User: Which surface of the target does this nanobody cover?

The target, an EthD domain-containing protein from Actinomycetes: MSVKIVALITSKSELSRDEFLRYWNVEHPEYVWKLPELERYVQNPAIEHRTEWAYDGMAELWFPSVAAVAQAFASPEADAVREHEEEFIGDITWFLASESEIVPV

The starting nanobody: QWQLVESGGGLVQAGGSLRLSCTASGFTFRFYEMGWYRQTAGNEREWVAFITNRGSTKYADSVKGRFTISRDNAKNTVYLQMNSLKPEDTAVYYCAAGLGMGLILSWGQGTPVTVSS

Here is the predicted structure of the unmutated complex.
């Protein structure tokens, strides 16, 4: 059964929003797409609003199983992902999720 | 090849202290959550403490205030300072490396701790 990583992230305090998005939106995907068994990858930057959000963005990564997540994140490719994250991420919190699409009746 | 090697276990009287160490190799230590678990014969491993790759800590209620987890990323080592030890703390203590939220990728071989009354 497919599983999803949901990661909630904040920027390093010394980065501007533009610098953070360059690291995350432009540079980071080449590292993430090398993860073994990754099926789908979506970034959700927080949109600008008059209220400051608790997070700067959210990432979603789909894998075929919990075992595939463990394999991917024990791999050398994951070390490269985390090494790149040290350039721009302040805090990161994540959990494993399943999806239930709720459609209109 | 991921390896975790515990040390520092032994015999101690109730009220005493021990410091456990776990040295890691074969992976980039600073990227992983580290934790300590313990096990008595015939029981499942019980979580004791963890420390995230960014330094945040959490403890089981049974050890809160008595045990302190810390890490030294330069030495690839996680520590468990165990104070005010009780006979109930007698167990084999295991170091673990993982991704968080109970997803463990590697275990040490364990170091026995015995607390006598």
């Amino acid at each position: 059964m497919s599983v999803k990583i949901v990661a909630l992230i904040t920027s390093k305090s010394e980065l501007s929003r533009d610098e953070f998005l360059r690291y995350w939106n432009v540079e980071h995907p080449e590292y993430v797409w090398k993860l073994p068994e990754l099926e789908r990858y979506v970034q959700n930057p927080a949109i600008e609003h008059r209220t400051e959000w608790a997070y700067d963005g959210m990432a979603e990564l789909w894998f075929p199983s919990v075992a595939a997540v463990a394999q991917a994140f024990a791999s050398p490719e994951a070390d490269a992902v985390r090494e790149h994250e040290e350039e721009f991420i302040g805090d990161i919190t994540w959990f494993l999720a399943s999806e239930s699409e709720i459609v209109p009746v | 090849q991921w390896q975790l090697v515990e040390s520092g276990g032994g015999l101690v009287q109730a009220g005493g202290s021990l410091r456990l160490s776990c040295t890691a190799s074969g992976f980039t230590f600073r990227f992983y959550e580290m934790g300590w678990y313990r096990q008595t014969a015939g029981n499942e491993r019980e979580w004791v403490a963890f420390i995230t790759n960014r330094g945040s800590t959490k403890y089981a209620d049974s050890v809160k205030g008595r045990f302190t987890i810390s890490r030294d990323n330069a030495k690839n080592t996680v520590y468990l300072q165990m104070n005010s030890l009780k006979p109930e703390d007698t167990a084999v203590y295991y170091c673990a490396a993982g991704l968080g939220m109970g997803l463990i990728l590697s275990w040490g071989q364990g170091t026995p701790v015995t607390v006598s009354s």

Reply: It covers a helical stretch and the neighboring strands. The target offers a charged patch at Asp79, Arg82, Glu83 and Glu86, met by the binder's CDR1 loop, and a nonpolar patch around Ala70, Phe73 and Trp94, met by CDR3. Numbering is sequential along each chain, with no antibody scheme. Every structure and binding effect here is computed, a plausible estimate rather than a measurement.

User: What does Thr28Lys+Phe31Gln+Arg54Glu+Leu103Tyr in the binder do?

Reply: It is predicted to destabilize the complex, so the start remains the incumbent, the best design so far. Originally, Thr28 hydrogen-bonds to target Asp79, Phe31 lies across the charged patch, Arg54 bonds to the backbone of target Gly90, and Leu103 grazes the nonpolar patch. The variant cannot be placed reliably, and no single swap can be blamed.

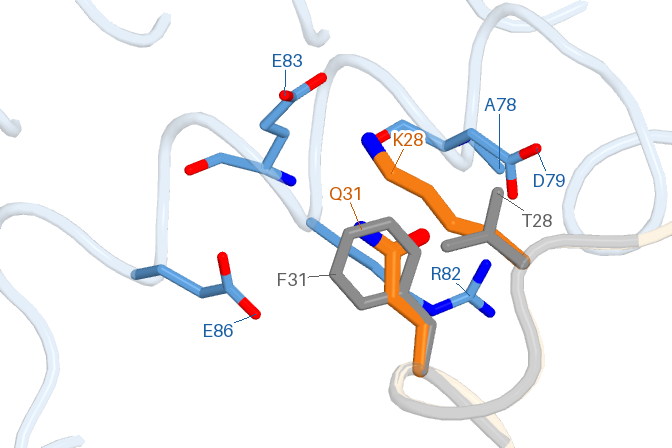
Phe31Gln and Thr28Lys, overlaid on the earlier pose near target Asp79, Arg82 and Glu83, with old side chains gray, new ones orange and target residues blue. Dashes in these pictures mark polar contacts in a single prediction; the description keeps to bonds found in a majority of the models.

User: And Gly102Gln?

Reply: Predicted stability is about unchanged, and the incumbent stays. Neither residue at this CDR3 position keeps steady contact with the target. Binder Leu99 loses its backbone hydrogen bond to target Trp94, apparently at little cost.

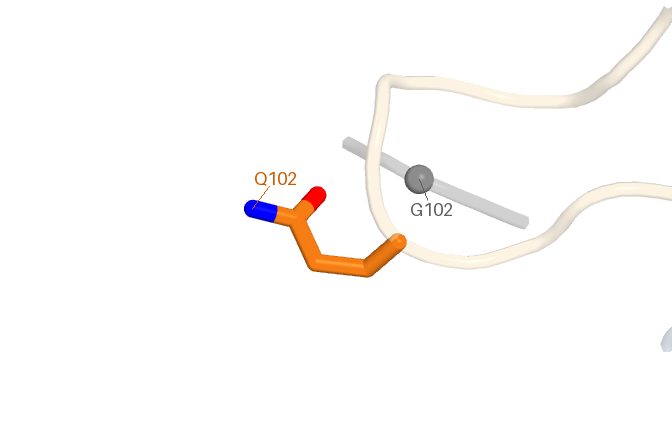
Gly102Gln, with no target residue near enough to draw.

User: What about Phe31Leu+Tyr32Arg+Arg54Lys+Gly102Gln?

Reply: This variant is predicted to stabilize the complex and becomes the incumbent. Leu31 rests on the charged patch and adds a backbone hydrogen bond to target Arg82. Arg32 keeps tyrosine's bond to the backbone of target Phe73 and forms a salt bridge with target Asp79, despite the nearby positive charge of Arg82. Lys54 still bonds to target Gly90, and Gln102 brushes target Trp94.

Elsewhere, new salt bridges join binder Arg30 to target Glu83 and binder Glu33 to target Arg82. Better charge pairing may explain the gain, though the swaps share the credit.

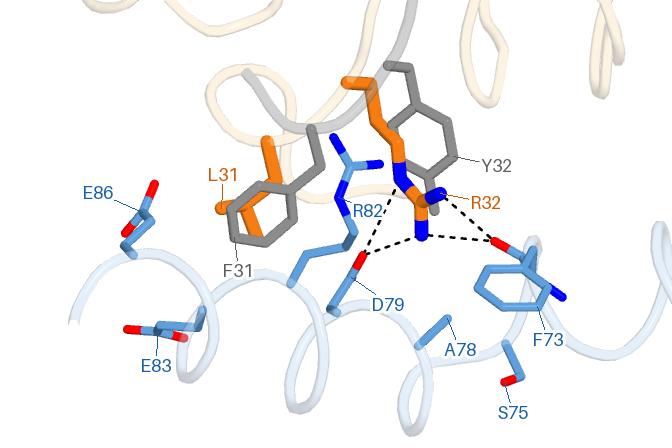
Phe31Leu and Tyr32Arg beside target Phe73, Asp79, Arg82 and Glu83.

User: How does Glu33Leu fare?

Reply: It is predicted to destabilize the complex severely, so Glu33 stays. Leucine cannot reproduce the salt bridge to target Arg82, and no dependable binding arrangement emerges. This CDR1 position seems to suit an acid better than a hydrocarbon.

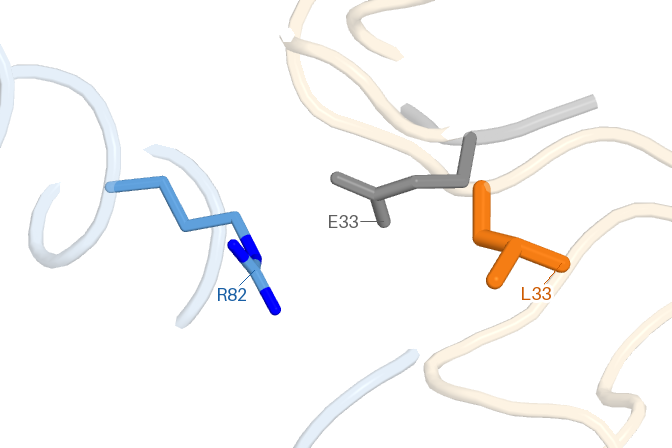
Glu33Leu beside target Arg82.

User: And Thr52Ser?

Reply: The complex is expected to be about as stable as before, and Thr52 is retained. This CDR2 position has no lasting target contact with either side chain.

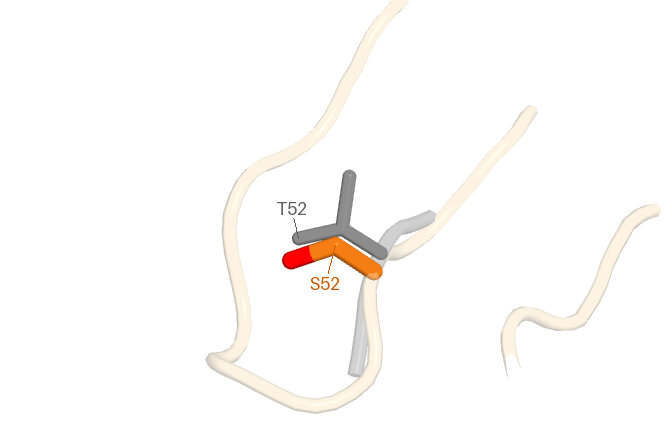
Thr52Ser, with no target residue within drawing range.

User: What happens with Gly98Gln?

Reply: The swap is predicted to stabilize the complex and is carried forward. Neither residue steadily touches the target, but binder Leu99 now meets target Ile5, binder Gln102 meets target Phe95, and binder Lys54 settles against target Gly90. Binder Trp2 and Leu31 lose hydrogen bonds. The benefit may be indirect, perhaps because replacing a flexible glycine shapes CDR3.

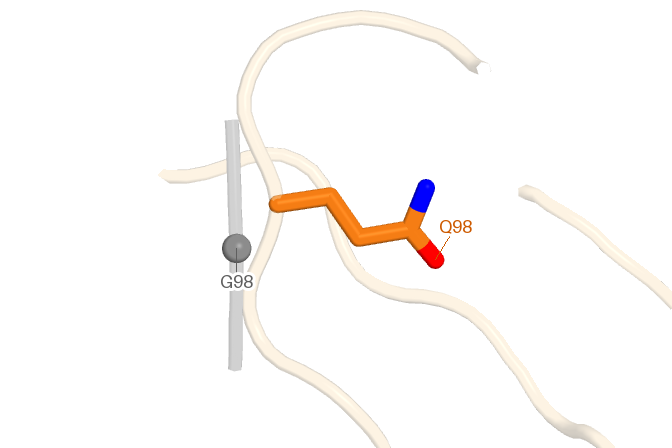
Gly98Gln, with no target residue close enough to show.

User: What about Arg32Tyr?

Reply: Restoring tyrosine is predicted to destabilize the complex, so Arg32 stays. Tyrosine hydrogen-bonds to target Asp79 and leans on target Arg82, but gives up the salt bridge and the bond to the backbone of target Phe73. The packing gained with Gln98 also disappears, although some hydrogen bonds form elsewhere. A positive charge appears to be the better partner for the target's aspartate.

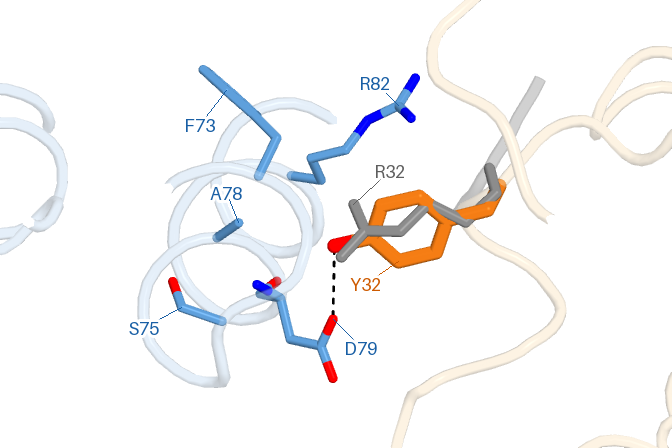
Arg32Tyr among target Phe73, Asp79 and Arg82.

User: And Gly100Ser?

Reply: Destabilization is the prediction, and the incumbent keeps Gly100. Glycine only skims target Trp94, whereas serine presses against it and hydrogen-bonds to its backbone. Binder Lys54 loses its packing against target Gly90, but the contacts do not clearly explain the result.

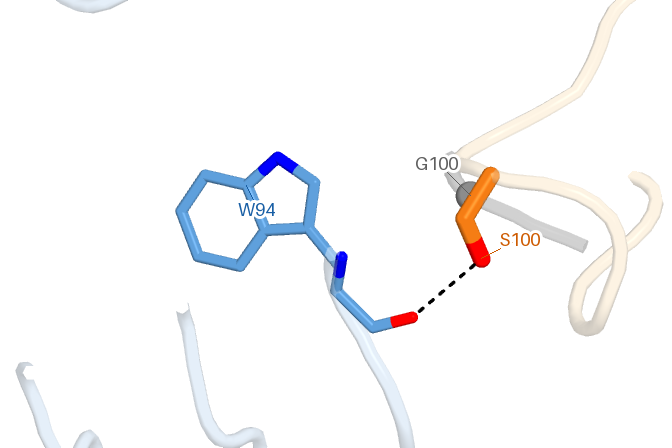
Gly100Ser next to target Trp94.

User: What does Arg32Pro do?

Reply: It is predicted to destabilize the complex greatly and is dropped. Proline loses arginine's links to target Phe73 and Asp79, and the binder shifts. Binder Arg30 loses its bridge to target Glu83, while Leu31 slips off target Asp79 and Arg82. Besides removing the charge, proline may distort CDR1 by constraining its backbone.

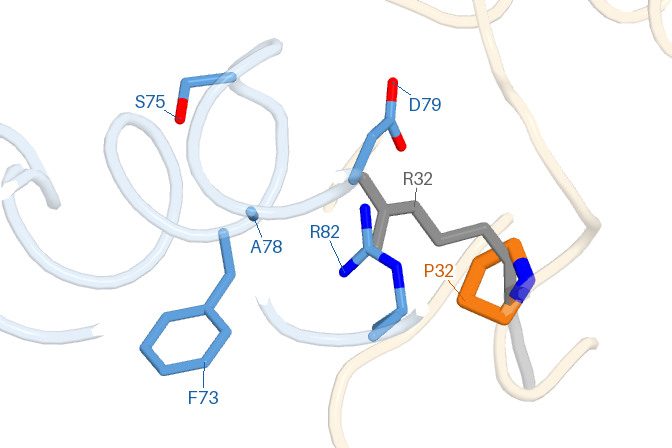
Arg32Pro near target Phe73, Asp79 and Arg82.

User: And Leu31Arg?

Reply: Strong destabilization is predicted, so Leu31 remains. Leucine lies against target Asp79, Arg82, Glu83 and Glu86, while the arginine variant has no trustworthy placement. Those acids might seem to invite a positive charge, but this spot may instead reward packing against their carbon stems, and target Arg82 could repel another arginine.

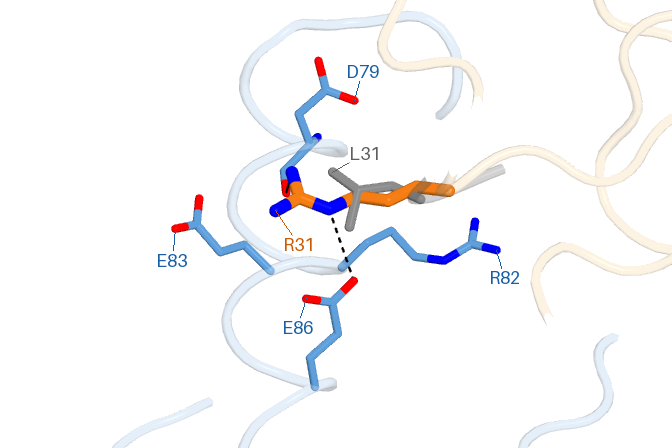
Leu31Arg beside target Asp79, Arg82, Glu83 and Glu86.

User: How about Leu103Val?

Reply: This swap is predicted to stabilize the complex and joins the incumbent. Valine keeps leucine's contacts with target Val69 and Ala70 and adds target Leu96. Binder Leu31 also regains its backbone bond to target Arg82. The shorter, branched side chain probably fits better between helix and strand.

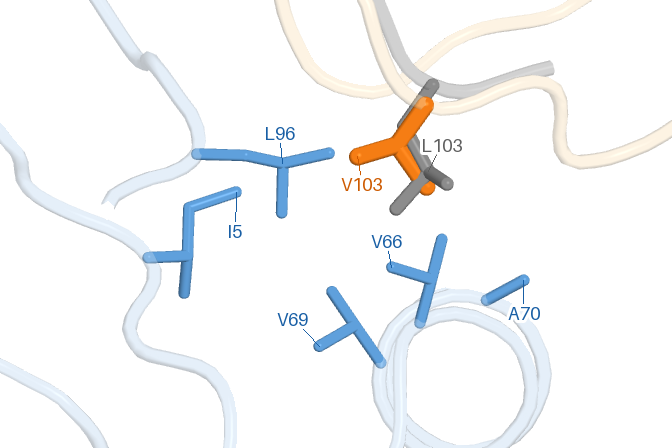
Leu103Val among target Val69, Ala70 and Leu96.

User: What about Glu33Asp?

Reply: It leaves predicted stability essentially level, so Glu33 stays. The shorter aspartate loses the salt bridge to target Arg82 and only grazes target Trp94. That bridge therefore looks dispensable, and leucine's poor showing may reflect lost charge or polarity instead.

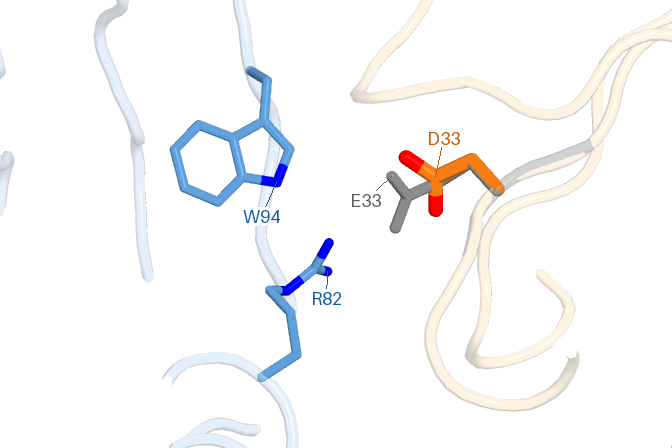
Glu33Asp with target Arg82 and Trp94.

User: And Leu31Asn+Arg32Glu+Lys54Leu+Leu105Met?

Reply: Together they are predicted to destabilize the complex sharply, and none is kept. In the incumbent, Leu31 and Arg32 engage the charged patch, Lys54 brushes target Ile89 and Gly90, and Leu105 covers target Ala70 and Phe73. The variant's position is unresolved. Glu32 could repel target Asp79, but its effect is not isolated.

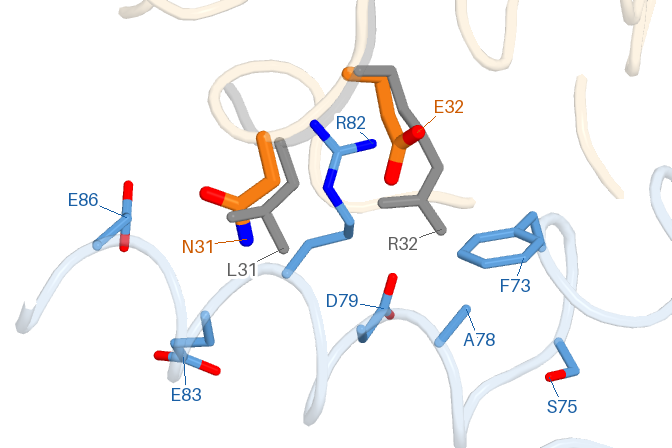
Leu31Asn and Arg32Glu, overlaid on the earlier pose near target Phe73, Asp79, Arg82 and Glu83.

User: What comes of Thr28Ile+Arg32Tyr+Glu33Asp+Asn53Ser?

Reply: The set is predicted to destabilize the complex, leaving the incumbent in place. Ile28 rests against target Asp79 and Glu83, where threonine made only slight contact with Asp79. However, Tyr32 and Asp33 give up the salt bridges to target Asp79 and Arg82, and Ser53 loses a faint touch on the latter. Tyr32 is a reasonable suspect, given its earlier result alone.

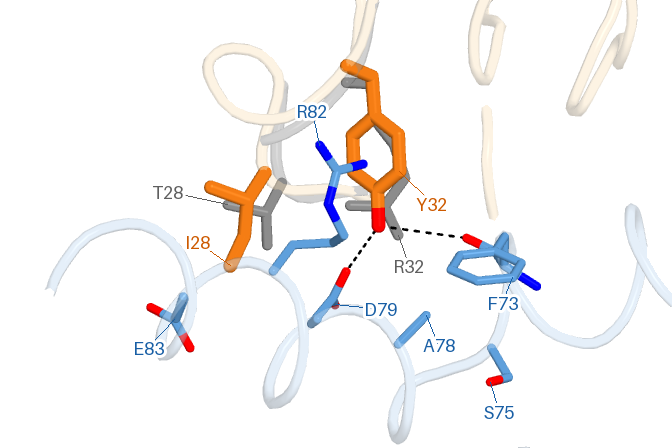
Arg32Tyr and Thr28Ile near target Phe73, Asp79 and Glu83.

User: And Thr28Ile+Glu33Asp+Asn53Thr?

Reply: This combination is predicted to stabilize the complex and becomes the incumbent. Ile28 makes fuller contact with target Asp79, while Asp33 and Thr53 let go of target Arg82. Isoleucine's packing may supply the gain, but no variant isolates it. This design differs from the previous variant only in having Arg32 and Thr53, consistent with a preference for that arginine.

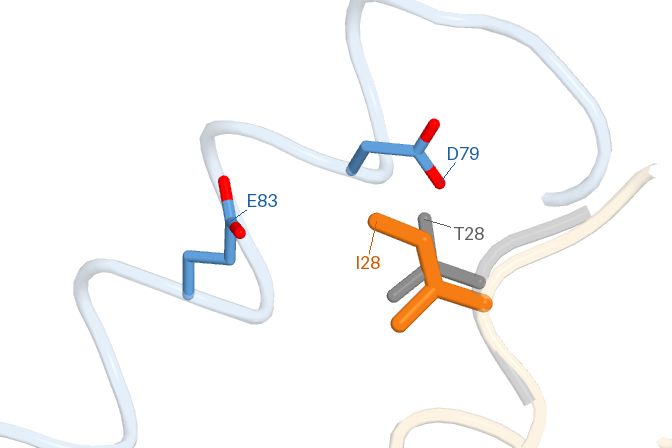
Thr28Ile beside target Asp79 and Glu83.

User: What about Arg32Thr+Lys54Leu+Leu99Gln+Gln102Arg?

Reply: A large destabilization is predicted, and the incumbent stands. The swaps replace Arg32, which bridges to target Asp79, the lightly engaged Lys54, Leu99 against target Ile5, Phe73 and Trp94, and Gln102, now bonded to the backbone of target Leu96. No credible arrangement results. Disturbing both patches at once may be the cause.

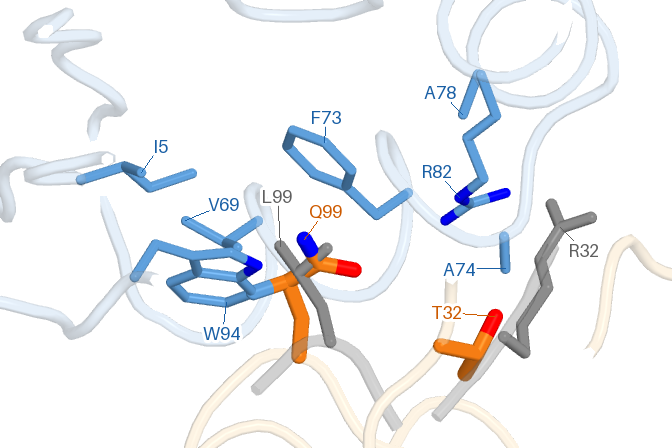
Leu99Gln and Arg32Thr with target Ile5, Phe73, Arg82 and Trp94.

User: And Arg30Tyr+Leu31Tyr+Asp33Leu+Gln102Leu?

Reply: It is predicted to destabilize the complex heavily and is set aside. Tyrosine cannot replace Arg30's salt bridges to target Glu83 and Glu86, and the swaps also alter Leu31 on the helix, Asp33 near target Trp94, and Gln102 at target Leu96. The new contacts are too uncertain to describe. Leu33 may contribute, since it was damaging alone.

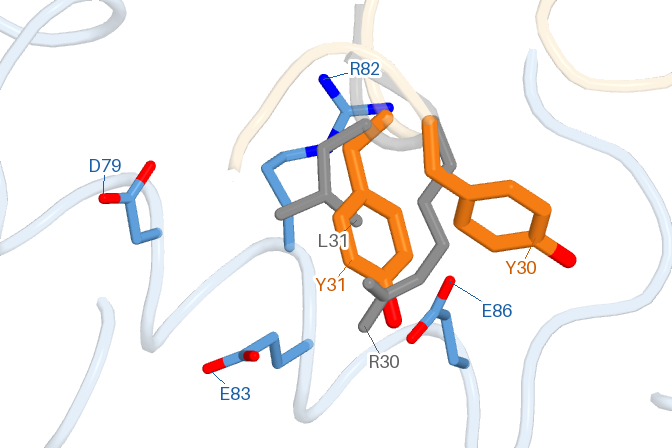
Leu31Tyr and Arg30Tyr, overlaid on the earlier pose near target Asp79, Arg82, Glu83 and Glu86.

User: How does Arg30Ser+Arg32His+Asp33Asn fare?

Reply: These swaps are predicted to destabilize the complex greatly, so the incumbent is unchanged. Ser30 loses the bridges to target Glu83 and Glu86. His32 bonds to target Arg82 instead of Phe73 and Asp79, and Asn33 loses a light touch on target Trp94. Lost charge pairing is a likely explanation, though the swaps cannot be separated.

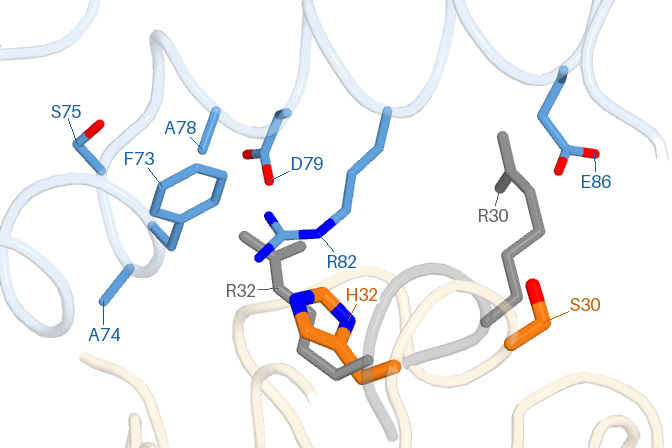
Arg32His and Arg30Ser near target Phe73, Asp79, Arg82 and Glu86.

User: Which design is best overall, and what does this target want?

Reply: The best carries Thr28Ile+Phe31Leu+Tyr32Arg+Glu33Asp+Asn53Thr+Arg54Lys+Gly98Gln+Gly102Gln+Leu103Val. It is predicted to form a far more stable complex than the start, with a confidently modelled interface.

Its sequence: QWQLVESGGGLVQAGGSLRLSCTASGFIFRLRDMGWYRQTAGNEREWVAFITTKGSTKYADSVKGRFTISRDNAKNTVYLQMNSLKPEDTAVYYCAAQLGMQVILSWGQGTPVTVSS

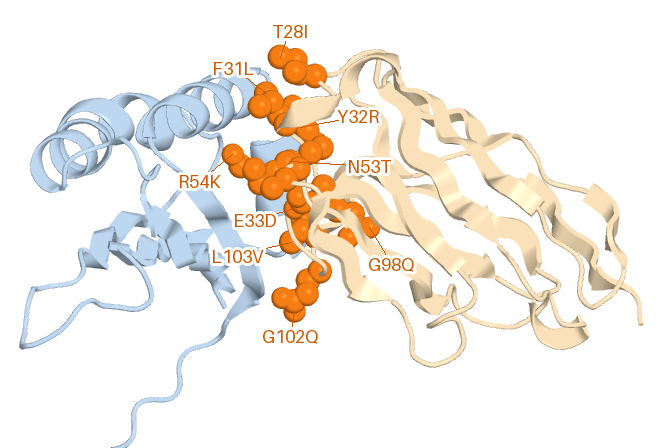
The whole final complex, with the target pale blue, the binder pale orange and side chains that differ from the start as orange spheres.

The predictions favor a CDR1 that combines charge pairing with packing. Binder Arg30 pairs with target Glu83 and Glu86, and binder Arg32 with target Asp79 and the Phe73 backbone. Nonpolar Ile28 and Leu31 lie against the charged helix, and either acid suits binder position 33.

In CDR3, they favor aliphatic side chains on the nonpolar patch: Leu99 against target Ile5, Phe73 and Trp94, a compact Val103 against target Val69, Ala70 and Leu96, and Leu105 against target Ala70 and Phe73. Binder Gln102 bonds to the backbone of target Leu96, Gln98 seems to help indirectly, and framework Trp2 rests on target Ala74.

They disfavor replacing binder Arg32, or placing arginine at 31, leucine at 33 or serine at 100. Removing Arg30 or Leu99 also looks risky, though that evidence comes only from combined swaps.